# A nanobody along the strands and helices of an arsenate reductase-like protein

An arginine on a β-strand is the landmark of this site on the arsenate reductase-like protein of Spirochaeta thermophila. The starting nanobody meets it with both aromatic and acidic side chains, and also reaches the nearby helices. All structures and binding outcomes described here come from computation, not measurement.

Target sequence: MVCIWRCEVNIIVYGTRKCRNTQKAIRFFKERRIPVQFFDLTERPFSPGEARKIAQALGNDVIDTESRLYRERLAFMEVSLEELLLEHPGALRTPVVREGTRITAGYVPEVWSSWFS

Starting nanobody: QVQLVESGGGSVQAGGSLRLSCAASGKYLGYATFGWFRQAPGKEREGVAALAARNGRTYYADSVKGRFTVSLDNAKNTVYLQMNSLKPEDTALYYCAAFLGTLDDEIKASDFDYWGQGTQVTVSA

In silico complex, binder last:
């Protein structure tokens, strides 16, 4: 049940459509009837302001150091976190999940559960 | 759920120091952001300092920058607030608080889900 008069959409899932953990996160919220916006980073990059806030909040935790893009290319470059967020979604620990000012990286459903009680 | 117990409050003269402790227990503490809040009589509760366990990032209110330091001992799940150069204006009931996740902005009480009972700090002129 979606409450369109009294509910705000407070959950944003940033990721890519081919990321398994992003798919699982979207399912997690839908199964619990929590409104969620999916933001596909391959279709639209972060705004610079959002990237800056996410980089500030998460720091290096936002980097998927096991990703092929990071290991094979970005690890050898001087790329800021903001630039990585704006231009290299394949190297991010997706999903990035936001509830208001609260942010996580990766698949952490127990943390998300703590936000709705 | 997260449980928080503060200790270390007391009385001190202006210019002195105190260290507050907050013992945390519960699940998923590695994802917690811990905060220190304070409330003086007749005033609203205000954020003082916070620390995200996940990446070590700290946050401070402008009024305490350079004087207060928040830290975390992961082995003991204990958050500390080192308060130096104390002023009478620092007199308040100090609360430890937590939520799971990290912050992208200022310390706001509305972001914190778990709260301790508080410990009193009194700074005399």

Numbering runs sequentially along each chain, not by an antibody scheme. Replacements are always in the binder, and each candidate is built on the running best and compared with it.

## CDR3 and CDR2 at target R102 and Q56

The first candidate is F99Y/L100R, in the binding loop CDR3. Binder F99 rests against target R102, while binder L100 lies on target V111 and S114 and hydrogen-bonds through its backbone to W115.

The pair is strongly disfavored by the calculation, and no reliable bound arrangement emerges. A charge beside a valine or an extra hydroxyl on the ring could be responsible, but their effects cannot be separated.

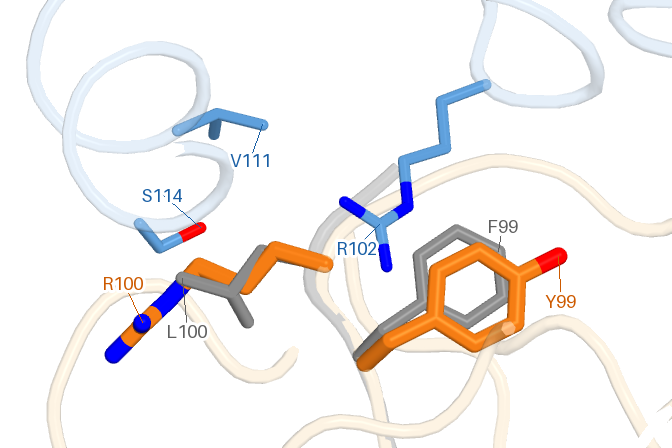
F99Y/L100R near target R102, V111 and S114, with old side chains in gray, new ones in orange and target residues in blue. These views use one predicted model apiece and draw its polar contacts as dashes; the description keeps to bonds found in a majority of the models.

R57L changes a CDR2 arginine that leans on target Q56 and hydrogen-bonds to its backbone. Predicted binding is greatly reduced, and the binder's placement becomes uncertain. A purely hydrocarbon side chain may be a poor match for this polar spot.

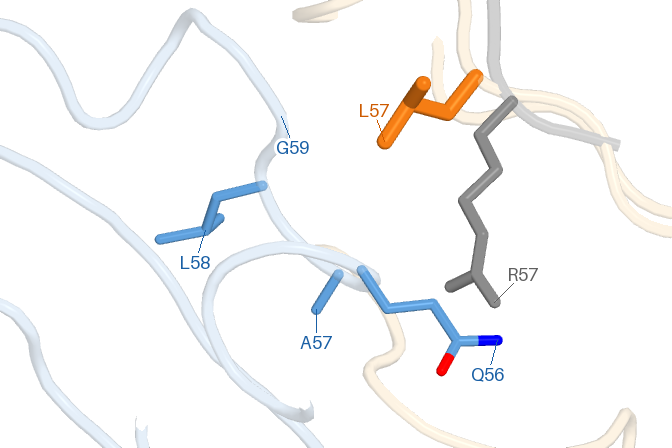
R57L beside target Q56, A57, L58 and G59.

F99L exchanges the ring lying against target R102 for a branched side chain. This candidate ranks far lower, with no dependable model of the complex. Arginine's flat charged group often pairs well with an aromatic face, which leucine presumably cannot imitate.

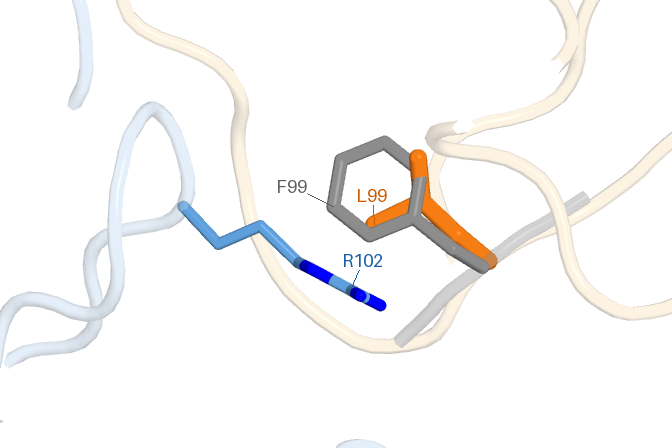
F99L beside target R102.

## The backbone pairing at target I103

T102N alters a CDR3 threonine that hydrogen-bonds to the backbone of target I103 through both its main chain and its side chain. The modelled interaction gets stronger, and T102N joins the running best.

The asparagine keeps the main-chain pairing, but now hydrogen-bonds to the backbone of target A57 and touches L58. Elsewhere, binder D104 loses contact with target I103. The longer amide probably helps by linking the target's strand and helix.

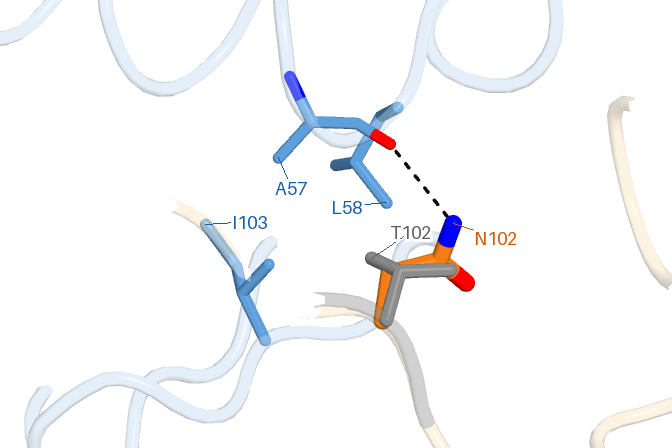
T102N among target A57, L58 and I103.

## Charged side chains around the target's strands

D113G removes the binder carboxylate that forms a salt bridge with target R102. The calculation heavily disfavors it and finds no convincing placement. The missing charge pair is a likely cause, though glycine may also loosen the loop.

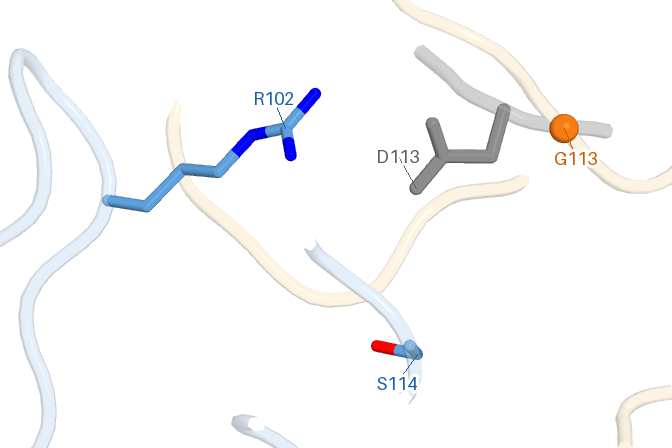
D113G near target R102 and S114.

D113A puts a methyl group in place of that same partner of target R102. Predicted binding is sharply reduced, and the complex is again poorly defined. Since alanine lacks glycine's unusual flexibility, loss of the carboxylate is the simpler explanation for both results.

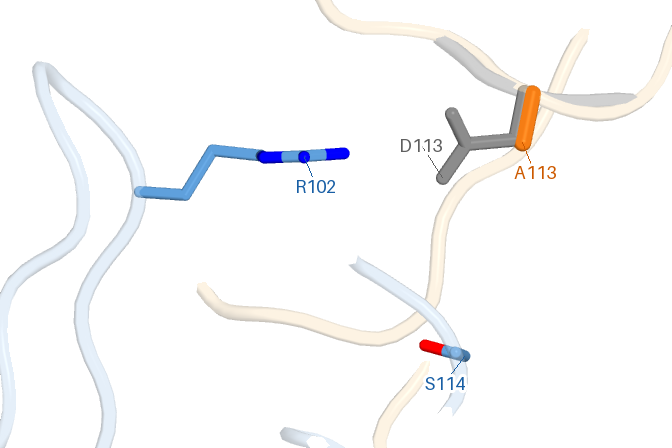
D113A laid onto the earlier design's pose, near target R102 and S114.

N55D/D104N adds a negative charge to CDR2 and removes one from CDR3. Binder N55 hydrogen-bonds to the backbone of target A57 and L58. Binder D104 forms a salt bridge with target R98, touches K53 and T101, and pairs backbones with T101.

The candidate ranks much lower and has no trustworthy pose. Aspartate cannot donate hydrogen bonds as an amide does, and asparagine cannot form a salt bridge, so either replacement might be responsible.

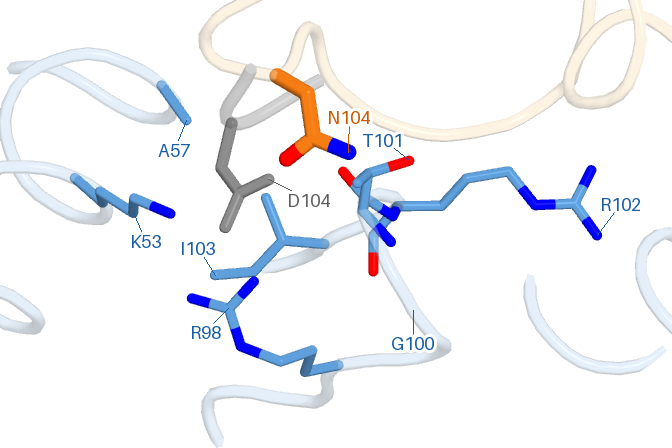
D104N overlaid on the earlier design's pose, with target residues including K53, R98 and T101.

D111S/D113A changes both aspartates beside target R102. Binder D111 hydrogen-bonds to target T101, rests on R102 and bonds to it through its own backbone, while binder D113 supplies the salt bridge.

The modelled interaction gets far weaker, leaving the new contacts unresolved. D113A alone causes a large drop, so this says little about serine at 111.

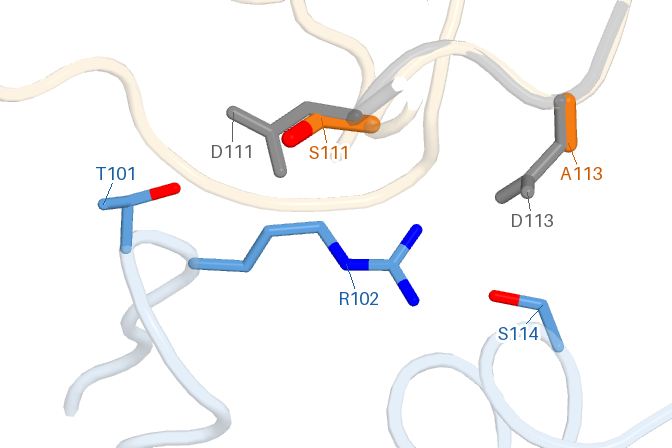
D111S/D113A placed on the earlier design's pose, beside target T101, R102 and S114.

## CDR3 around target T101

K108R replaces a binder lysine that only grazes target T101. Predicted binding is essentially unchanged, and the running best keeps lysine. Arginine brushes the same residue just as lightly, so it seems to have little to add.

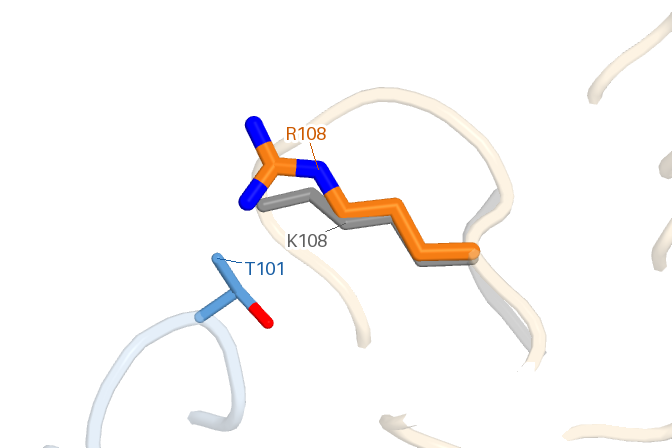
K108R near target T101.

D105G strips away a binder side chain that lies against target T101. It is favored by the calculation and is carried forward alongside T102N.

Glycine makes no lasting contact with the target, but the neighboring binder D104 shifts its packing from target T101 to A57. The loop may settle more comfortably or benefit from carrying less charge, though the contacts alone do not explain the gain.

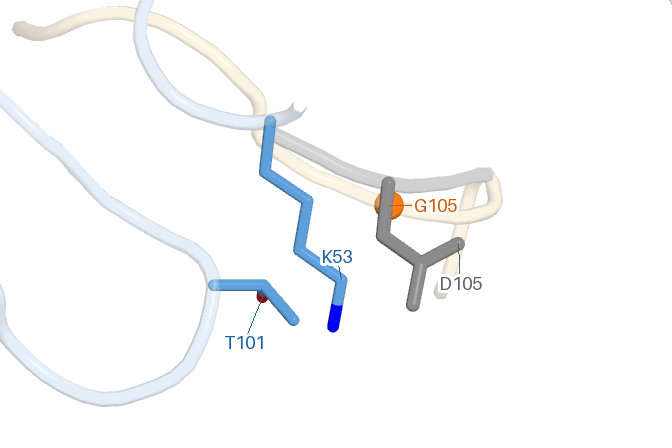
D105G near target K53 and T101.

D104L/D111S removes two negative charges. Binder D104 now touches target K53 and A57, with its salt bridge to R98 and backbone bond to T101 intact. Binder D111 still engages target T101 and R102. Predicted binding is improved, and both replacements enter the running best.

Leucine gives up the salt bridge but keeps the backbone bond and nestles among target K53, I54, R98, T101 and I103. Serine reproduces the contacts of the aspartate it replaces. The isoleucines and the long carbon stems of lysine and arginine plausibly form a hydrophobic niche, although neither replacement can be credited alone.

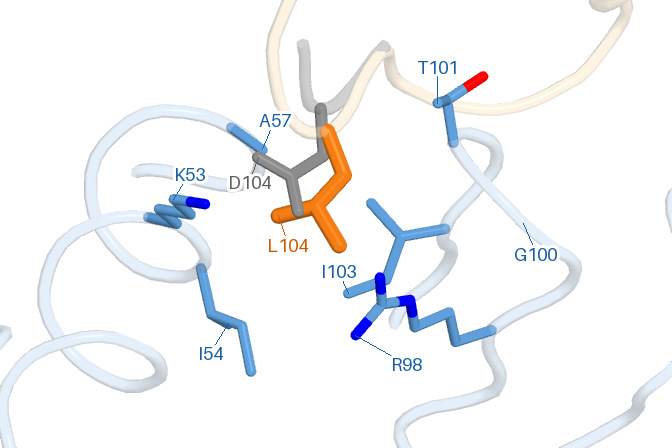
D104L among target residues including K53, I54, R98, T101 and I103.

## The helix from target Q56 to L58

R57T shortens the CDR2 side chain that contacts target Q56 and bonds to its backbone. The candidate ranks about level, so arginine stays. Threonine preserves both interactions, suggesting that this position needs neither length nor positive charge.

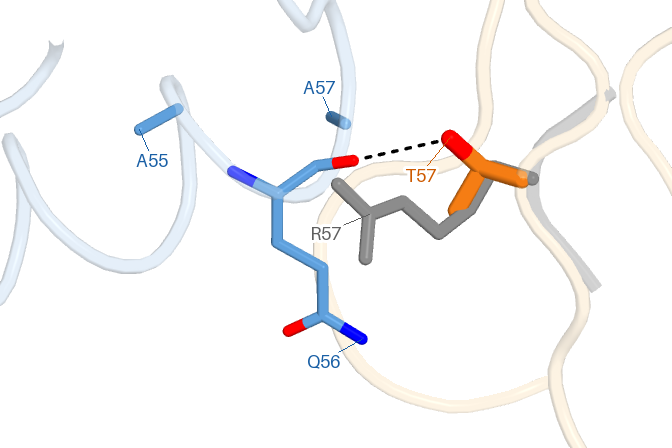
R57T beside target A55, Q56 and A57.

N102D turns an amide into a carboxylate where the binder hydrogen-bonds to the backbone of target A57, touches L58 and pairs with I103. The modelled interaction gets much weaker.

Aspartate keeps the L58 and I103 contacts but loses the A57 bond. The hydrogen bond to the backbone of target L58 passes from binder N55 to binder R54, and binder Y31 gains packing and a hydrogen bond with target E110. These evidently do not compensate. Threonine and asparagine are both neutral hydrogen-bond donors, whereas a carboxylate probably sits badly near backbone carbonyls.

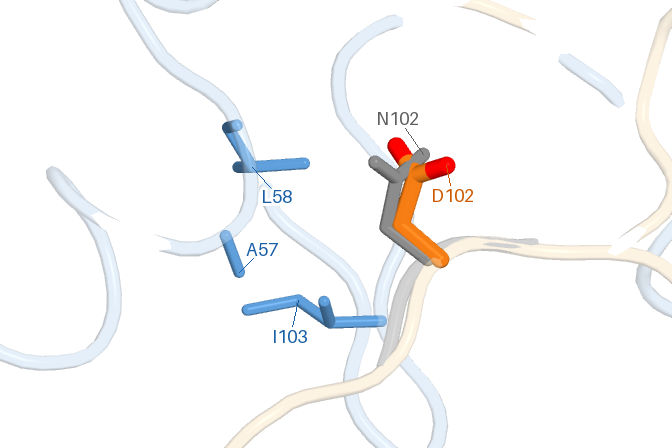
N102D among target A57, L58 and I103.

## The CDR3 leucines

L100K/L104P alters the leucine on target V111 and S114, along with the one in the niche by target I54 and I103. It ranks far below the running best, without a credible bound geometry.

Lysine, like arginine earlier, brings charge to a partly nonpolar patch. Proline restricts the loop and lacks a backbone NH, which could disturb the pairing with target T101. Either might explain the drop.

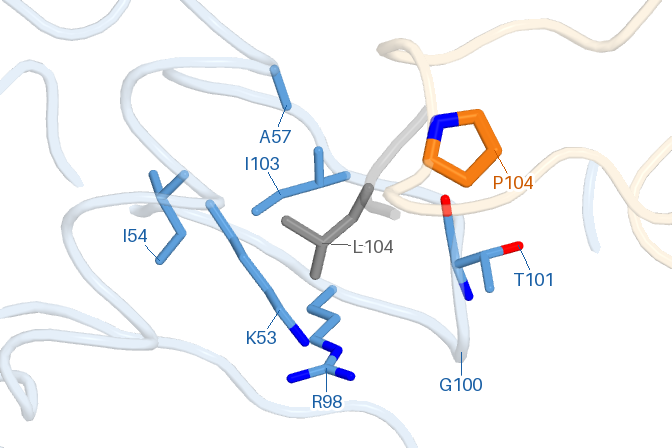
L104P superimposed on the earlier design's pose, with target residues including I54, R98, T101 and I103.

## CDR1 and CDR2 at target E110 and Q56

Y28G removes the CDR1 ring that rests on target E110. The calculation shows no real preference, and tyrosine is retained. Glycine has no persistent contact with the target, so the ring appears to contribute little.

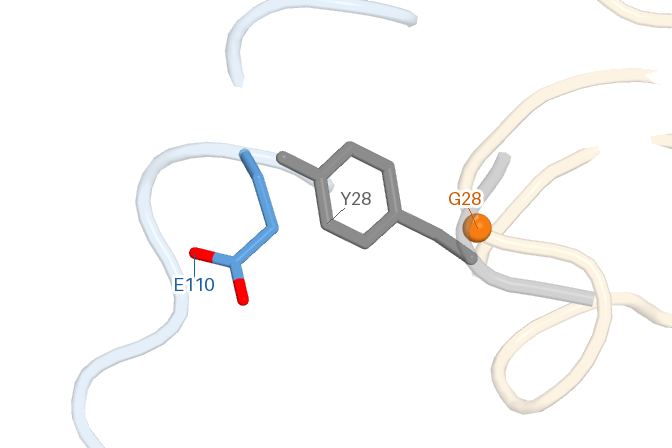
Y28G near target E110.

R57Q puts an amide in place of the arginine that touches target Q56 and bonds to its backbone. Predicted binding is about the same, leaving the running best as it is. Glutamine still rests on Q56 but lacks the hydrogen bond. Losing that bond is therefore unlikely to explain the leucine result, and a preference for polar side chains better fits all three replacements.

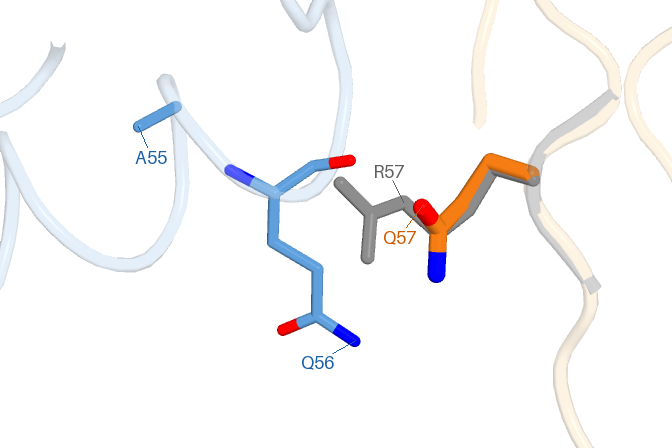
R57Q beside target A55 and Q56.

## The whole interface

The best design overall carries T102N/D104L/D105G/D111S. It ranks far higher than the starting nanobody, and its interface is predicted with confidence.

Final sequence: QVQLVESGGGSVQAGGSLRLSCAASGKYLGYATFGWFRQAPGKEREGVAALAARNGRTYYADSVKGRFTVSLDNAKNTVYLQMNSLKPEDTALYYCAAFLGNLLGEIKASSFDYWGQGTQVTVSA

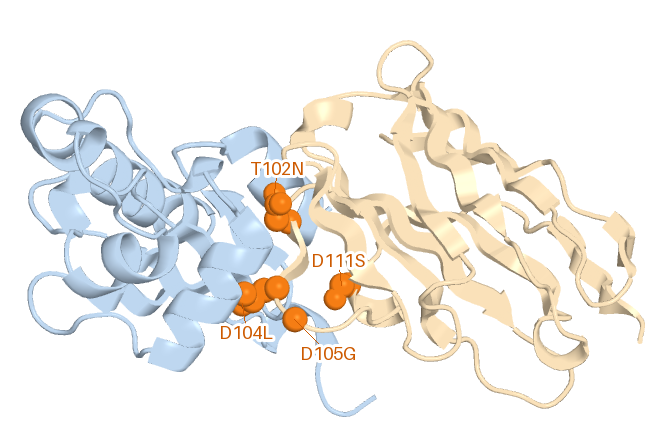
The final complex, with the target in pale blue, the binder in pale orange and side chains that differ from the start as orange spheres.

The predictions favor a CDR3 that pairs its backbone with target T101 and I103. Binder position 102 does best with a neutral donor that reaches the helix, here asparagine. Leucine at 104 is favored together with serine at 111, and glycine is preferred to aspartate at 105. Binder F99 and D113 give target R102 an aromatic face and a negative charge, while binder L100 covers target V111.

Outside CDR3, binder position 57 accepts several polar side chains. Binder N55 bonds to the helix backbone, binder R54 pairs with target D61, and binder Y31 lies on target V108 and V111, though none of these three is tested alone. Binder positions 28 and 108 tolerate the replacements tried.

The calculation argues against leucine at binder 57 or 99, aspartate at 102, and removing the carboxylate at 113. Tyrosine at 99, positive charge at 100, aspartate at 55, and asparagine or proline at 104 also deserve caution, although each is disfavored only as part of a pair.